Side-chain replacements in a minibinder against an rRNA maturation factor

The target is an rRNA maturation factor from the Microgenomates group: MINISSKYKNIIEKTVREHGIKGDYEINVFLATVSEIKDLHHKYMASQGYEDEYHDVLSFPLDREVGPDGITRLGDIVICDQEKDIESLAEHGCLHLLGIHHE

The starting minibinder is: MSKRLRRIIFGIVFRQYKNIKHKKIKEEVKEKAKEYGISPDDKEAIAEITSSLMEELKKKVIEIFKKNPEVVDDIIEELKNN

A model of the two together, with the target as the first chain:
Amino acid sequence: MINISSKYKNIIEKTVREHGIKGDYEINVFLATVSEIKDLHHKYMASQGYEDEYHDVLSFPLDREVGPDGITRLGDIVICDQEKDIESLAEHGCLHLLGIHHE
Amino acid sequence: MSKRLRRIIFGIVFRQYKNIKHKKIKEEVKEKAKEYGISPDDKEAIAEITSSLMEELKKKVIEIFKKNPEVVDDIIEELKNN
Repeated sequence: MINISSKYKNIIEKTVREHGIKGDYEINVFLATVSEIKDLHHKYMASQGYEDEYHDVLSFPLDREVGPDGITRLGDIVICDQEKDIESLAEHGCLHLLGIHHE
Repeated sequence: MSKRLRRIIFGIVFRQYKNIKHKKIKEEVKEKAKEYGISPDDKEAIAEITSSLMEELKKKVIEIFKKNPEVVDDIIEELKNN
């Protein structure tokens, strides 16, 4: 499993704490190629979005409840490895896992 | 499909499925504590039971996915309908 949480830990931690998560949490972050992200989106997200060829970040939220072991498992984020500002995309994906709308 | 993408998909589906099953763990902890004669106020013992049941669940889910690789596709279809 490719997990880059240590590289972007600070921005993820800041975002999580700013939006009310107090205890231990788990987020998994992956890098993927353009082709891989298109395949992933097509397989999971595009019931009517076949023509969407590119997304710079995808996220897969869990229910945001505190687990029986005290860990809040927020979900998974997949970021295109060719984007220039992966840190900003990690923040964006994290907000989505937290159920926060942005315009 | 690349090996990396397969691993990412497996991980996402595995965590989605496991998280659904976590919801019953608290009741199972209460049942085991009663069976072992453990006070619900014994936080260390309760945490140990919880950890043991979550590890057992993880192993069961891994075994299910190994025996039934098609279950990954079934979970994907279920996620699309939500």

All structures and binding outcomes here are computed predictions, with no experiment behind them.

The first candidate is I9E+E55K. Ile9, on the binder's first helix, lies against the target's Leu40, Lys43 and Tyr44, while Glu55, on the second, has no steady partner. Predicted binding is essentially unchanged. Glu9 gives up Leu40 but forms a salt bridge with Lys43 and a hydrogen bond to Tyr44, so polar contacts may compensate for lost packing. The starting sequence remains the best design so far.

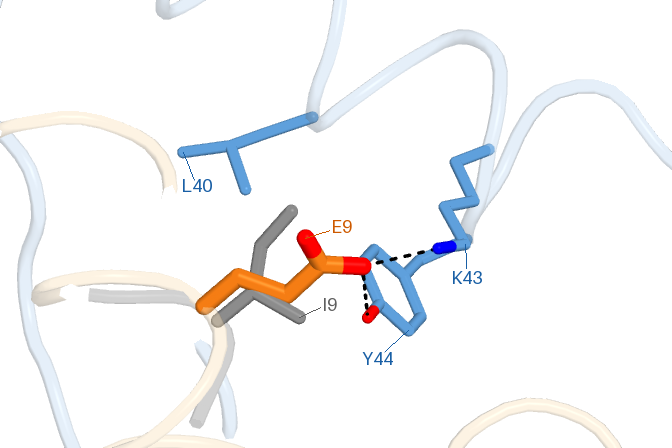
I9E beside target Leu40, Lys43 and Tyr44, with the old side chain gray, the new one orange and target residues blue. Each close-up shows one of several predicted models, with close polar atoms joined by dashes; the text goes by what most predictions agree on, which may be fewer bonds.

Next comes R15Y+H22Q+I25Y, all on the first helix. Binder Arg15 rests on target Asn28 and pairs with Asp76. Binder His22 and Ile25 meet Pro68 in a target loop, with His22 also reaching Arg73. Predicted binding is sharply reduced, and the binder can no longer be placed reliably. The tyrosines may be too bulky, but no single replacement can be blamed.

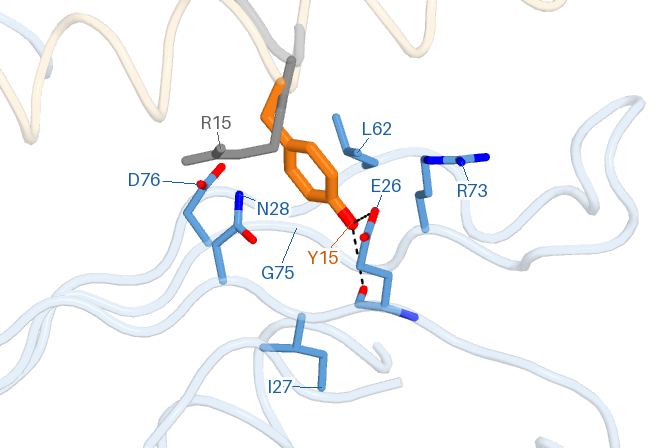
R15Y with nearby target residues, including Asn28, Leu62, Arg73 and Asp76.

In R7N+I76T, binder Arg7 has no lasting contact, whereas Ile76, on the third helix, covers target Lys43 and Tyr44. The pair is expected to hurt. Thr76 only grazes Tyr44, suggesting that a smaller, more polar side chain covers this patch poorly, although losing the charge at position 7 could also contribute.

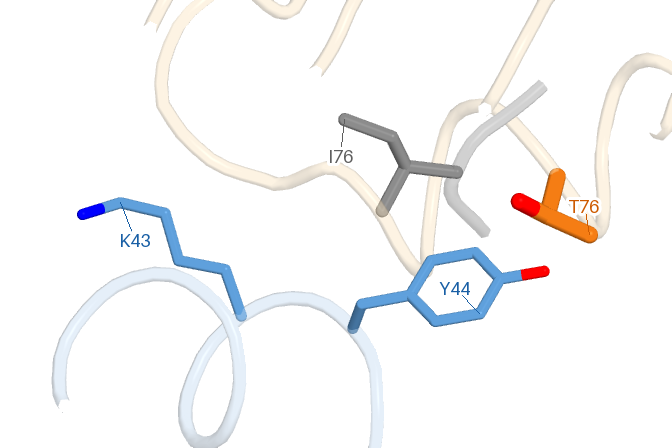
I76T next to target Lys43 and Tyr44.

F14L+N19S changes binder Phe14, which does not engage the target, and Asn19, which touches target Leu62 and hydrogen-bonds to Asp63. Predicted binding stays about level. Ser19 just brushes those residues, and binder Ile25 leaves target Pro68, while binder Lys23 gains a salt bridge to target Glu65. Gains and losses along this loop seem to cancel.

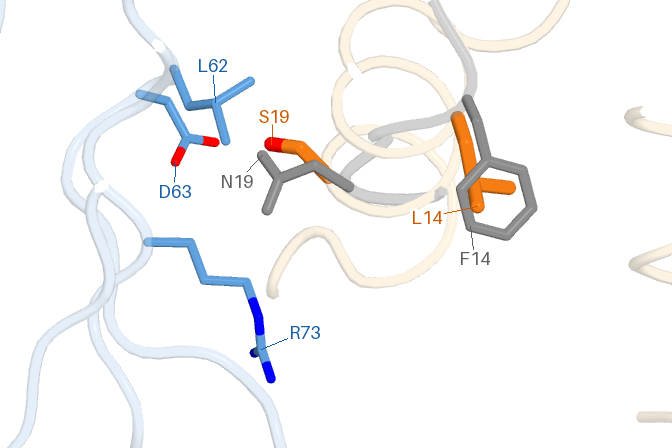
N19S and F14L, shown with target Leu62, Asp63 and Arg73.

R4P+I9K+I25L spans the first helix. Binder Arg4 forms salt bridges with target Glu36 and Asp81, Ile9 sits on the target's Leu40, Lys43 and Tyr44, and Ile25 meets its Pro68. The combination is expected to hurt badly, and it yields no trustworthy model of the complex. Proline removes the charge and may disturb the helix, and Lys9 could repel target Lys43, where glutamate was accommodated.

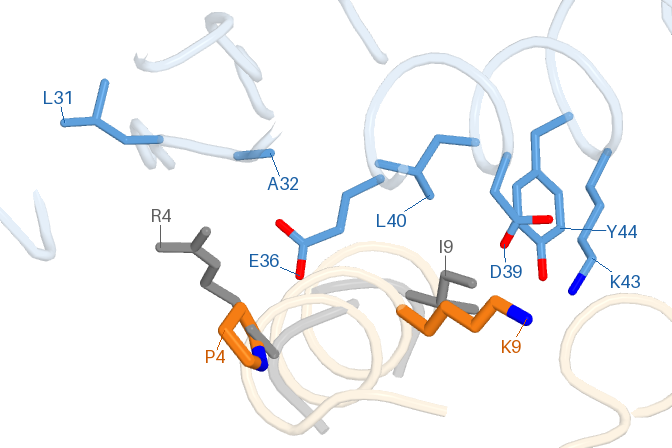
I9K and R4P among target residues including Glu36, Leu40, Lys43 and Tyr44.

The next candidate is Q16W+T50L. Binder Gln16 hydrogen-bonds to the backbone of target Pro61 and leans on Leu62, while Thr50, on the binder's second helix, touches target Pro68. There is a large drop in predicted binding. With no dependable placement to inspect, crowding by tryptophan is only a guess, and Leu50 cannot be excluded.

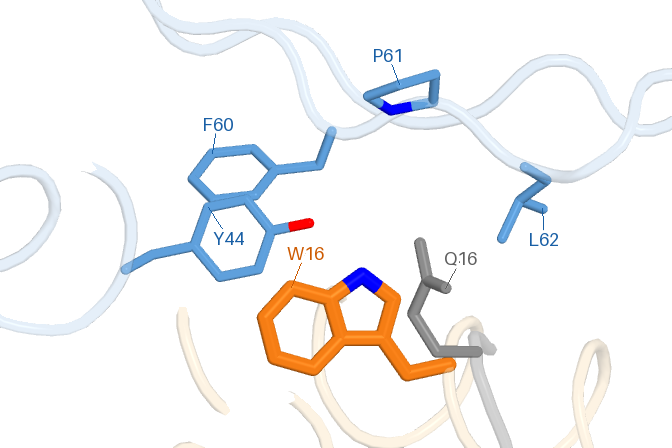
Q16W with target Tyr44, Phe60, Pro61 and Leu62.

S2P+K26R replaces binder Ser2, which hydrogen-bonds to target Glu36, and binder Lys26, which lies along target Pro68. It makes little difference to predicted binding. Pro2 loses the hydrogen bond, while Arg26 keeps Pro68 and bonds to the target backbone at Val66 and Gly67. A gain at one end of the helix may offset a loss at the other.

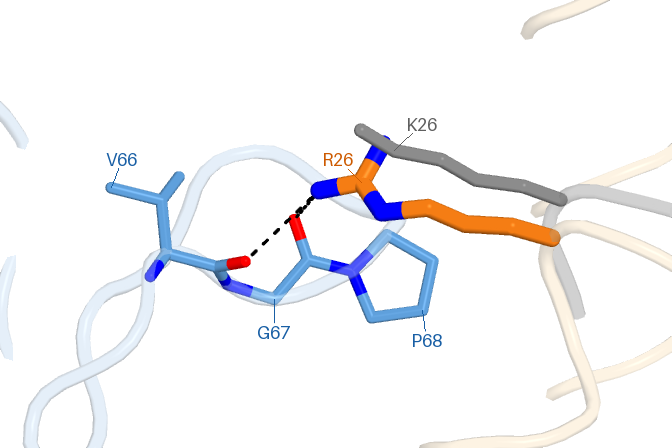
K26R beside target Val66, Gly67 and Pro68.

R7M+N19I alters the binder's unpartnered Arg7 and its Asn19, which contacts target Leu62 and Asp63. Predicted binding is reduced. Ile19 touches both residues, but its side chain cannot hydrogen-bond. The binder also shifts, and its Lys23 loses the salt bridge to Asp63. A branched hydrophobe may suit this acidic spot poorly, though this is also another setback in which position 7 loses its charge.

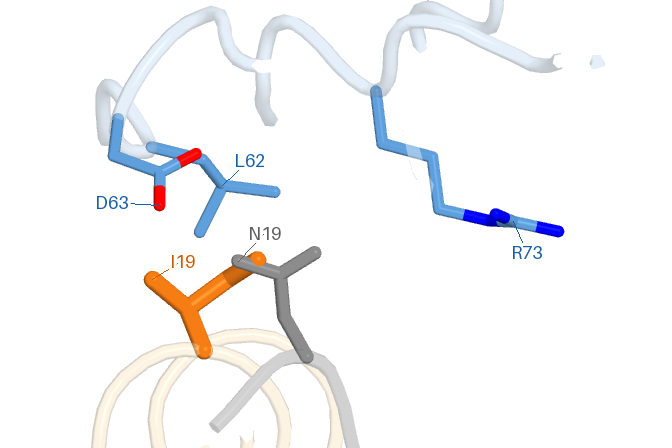
N19I near target Leu62, Asp63 and Arg73.

S2T+N19S changes the binder side chains that hydrogen-bond to target Glu36 and Asp63, respectively. It is expected neither to help nor to hurt. Thr2 keeps the bond to Glu36 and adds packing, while Ser19 retains only target Leu62. Binder Lys23 again parts from Asp63, so losing these polar contacts probably does not, by itself, explain the result with Ile19.

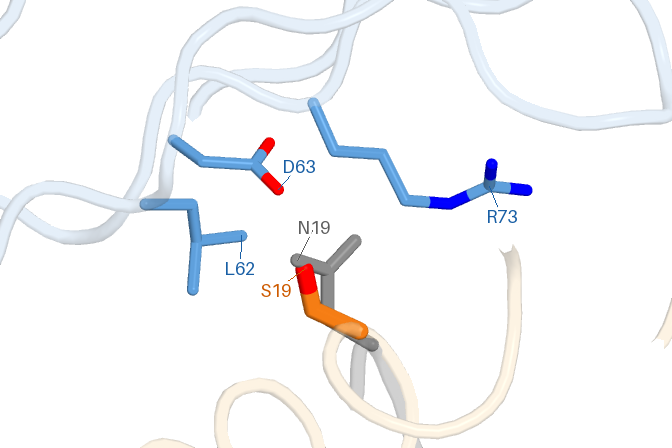
N19S near target Leu62, Asp63 and Arg73.

In L5F+R7K+R15N, binder Leu5 lies against target Glu36 and Leu40, Arg7 is free, and Arg15 engages target Asn28 and Asp76. Predicted binding holds roughly steady. Phe5 covers the same residues as leucine, Lys7 stays unpartnered, and Asn15 offers Asp76 a hydrogen bond in place of the salt bridge. A neutral polar partner therefore seems acceptable to Asp76, at least in this combination.

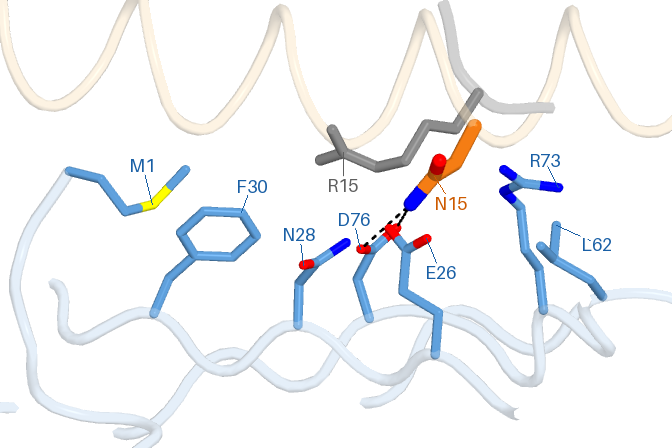
R15N with target residues including Asn28, Phe30 and Asp76.

R15Y+H22D+T50Y replaces the binder's partner for target Asp76, along with its His22 and Thr50, which flank target Pro68. Predicted binding falls steeply, and no reliable arrangement emerges. Both candidates that combine Tyr15 with a replacement of His22 have now fared this way. Both also put a tyrosine near Pro68, so crowding at either site, or loss of the histidine, could be responsible.

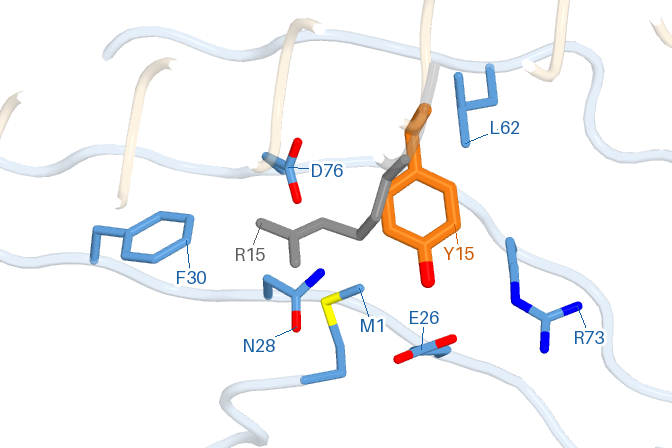
R15Y amid target residues including Asn28, Phe30, Arg73 and Asp76.

K18L+K58H, still made on the starting sequence, replaces binder lysines on the first and second helices, neither in steady contact with the target. Predicted binding is improved, and this becomes the best design so far. The new residues make no steady contact either, although binder Ile12 now reaches target Tyr44. The contacts do not explain how, and an indirect effect on helix packing or charge is possible.

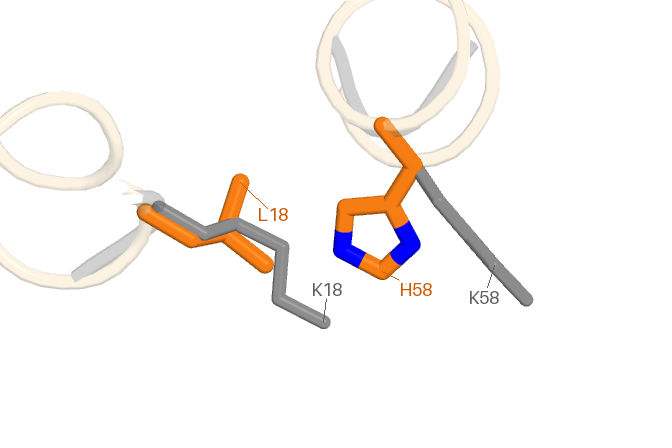
K18L and K58H, with no target residue close enough to draw.

On that background, F14L+K24R changes first-helix residues that lack regular target partners. The pair is expected to help, and both replacements are carried forward. Neither new side chain engages the target, so the interface offers no explanation. F14L earlier accompanied an unchanged result, but in a different setting, which is not enough to give Arg24 the credit.

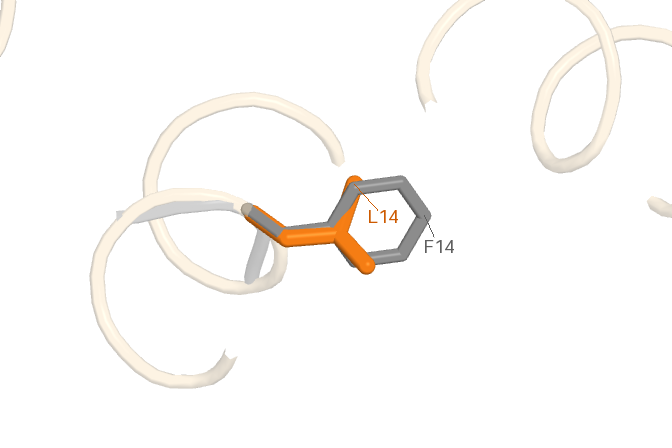
F14L, with no target residue near enough to be shown.

V13S+S52E replaces binder Val13, which touches target Tyr44, and binder Ser52, which has no steady contact. Predicted binding hardly moves, and neither replacement is kept. Ser13 hydrogen-bonds to Tyr44, plausibly making up for the lost hydrophobic contact. Elsewhere, binder Gln16 lets go of target Pro61 and Leu62, while binder Lys26 picks up target Glu65 and Val66.

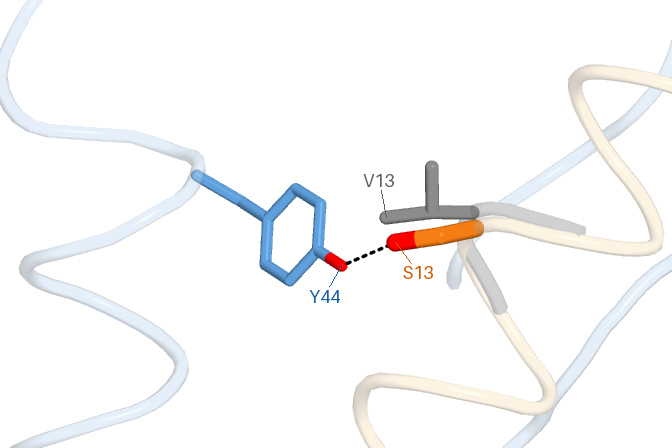
V13S next to target Tyr44.

In N19S+D41S+L79T, binder Asn19 contacts target Leu62 and Asp63, Asp41 sits unpartnered in a binder loop, and Leu79, on the third helix, skims target Tyr44. Predicted binding improves, making this the best design so far. Ser19 keeps Leu62, and Thr79 lightly touches target Tyr44 and Gln48. Binder Gln16 trades its bond to the target's Pro61 backbone for hydrogen bonding and packing with Tyr44, which may account for the gain. Earlier candidates with N19S were level, so the serine alone is an unlikely explanation.

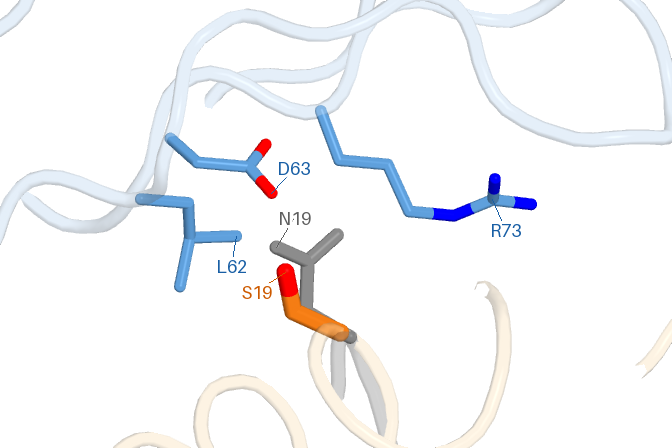
N19S shown against target Leu62, Asp63 and Arg73.

R15K+K80L is made on this new background. Binder Arg15 still contacts target Asn28 and Asp76. Binder Lys80 lies on target Tyr44, hydrogen-bonds to the backbone of Lys43, and bonds through its own backbone to Ser47. Predicted binding is greatly reduced. Lys15 preserves the salt bridge but loses Asn28, Leu80 keeps only Tyr44, and the salt bridge from binder Asp73 to target Lys43 disappears. Since Asn15 was tolerated without touching Asn28, loosening of the third helix is the likelier cause, though it is not isolated.

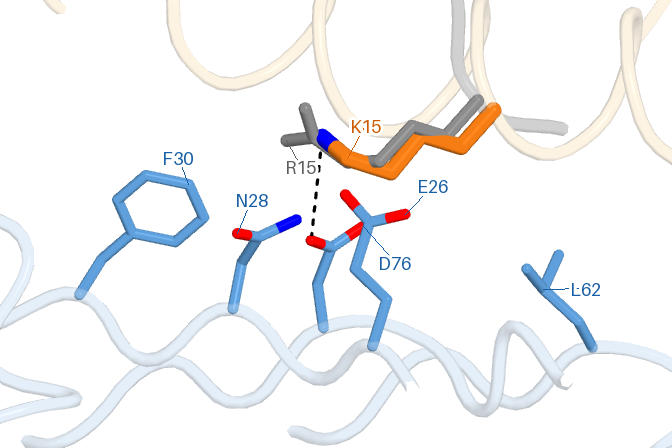
R15K with target residues including Asn28, Phe30 and Asp76.

I9Y+Q16I replaces binder Ile9, now resting on target Leu40 and Lys43, and binder Gln16, which bonds to target Tyr44 and lies against it and Leu62. The pair is expected to hurt considerably. Tyr9 keeps the same neighbors, but Ile16 holds only Leu62. Binder Ile12 also loses Tyr44, and binder Ile76 loses Lys43. Removing the amide, adding a bulky ring, or both may disrupt the fit around Tyr44.

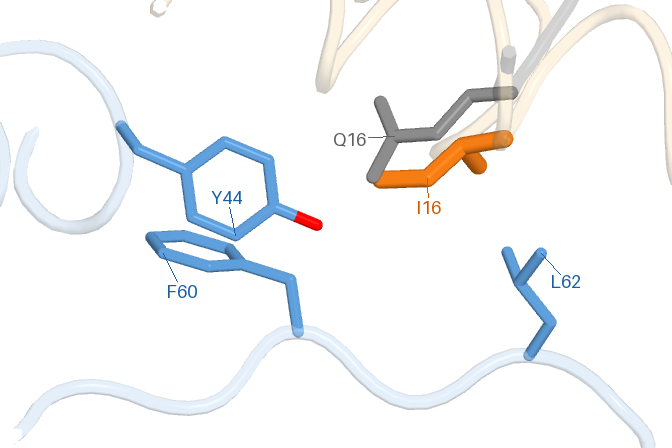
Q16I beside target Tyr44, Phe60 and Leu62.

The best design overall carries F14L+K18L+N19S+K24R+D41S+K58H+L79T, and its predicted binding is greatly improved over the start, with a confidently modelled interface: MSKRLRRIIFGIVLRQYLSIKHKRIKEEVKEKAKEYGISPSDKEAIAEITSSLMEELHKKVIEIFKKNPEVVDDIIEETKNN

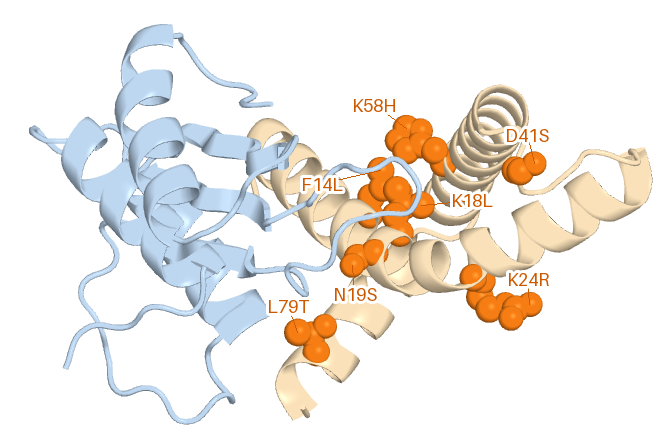
The whole final complex, with the target pale blue, the binder pale orange and side chains that differ from the start as orange spheres.

For this target, the predictions favor a long helix with a hydrophobic stripe. Binder Leu5, Ile8, Ile9, Ile12 and Val13 together cover target Phe30, Leu40, Tyr44 and Phe60. Around that stripe, positive binder side chains meet the target's acids: Arg4 with Glu36 and Asp81, Arg15 with Asp76, and Lys23 with Asp63. Moderately sized residues at binder positions 22, 25, 50 and 54 surround target Pro68. The target's Lys43 and Tyr44 seem to want both packing and polar partners, supplied by binder Gln16, Asp73, Ile76 and Lys80. Glu9, Ser13, Asn15 and Ser19 are each tolerated in the binder, the first three making polar contacts of their own.

What to avoid is less certain, because every candidate combines replacements. In the binder, the predictions disfavor combinations with large aromatics at 9, 15, 16, 25 or 50, proline at 4, lysine at 9, isoleucine at 16 or 19, or an uncharged residue at 7, as well as those that lose His22, Ile76 or Lys80. They favor keeping the central contacts intact and varying residues at or beyond the edge of the interface, where all the retained replacements lie.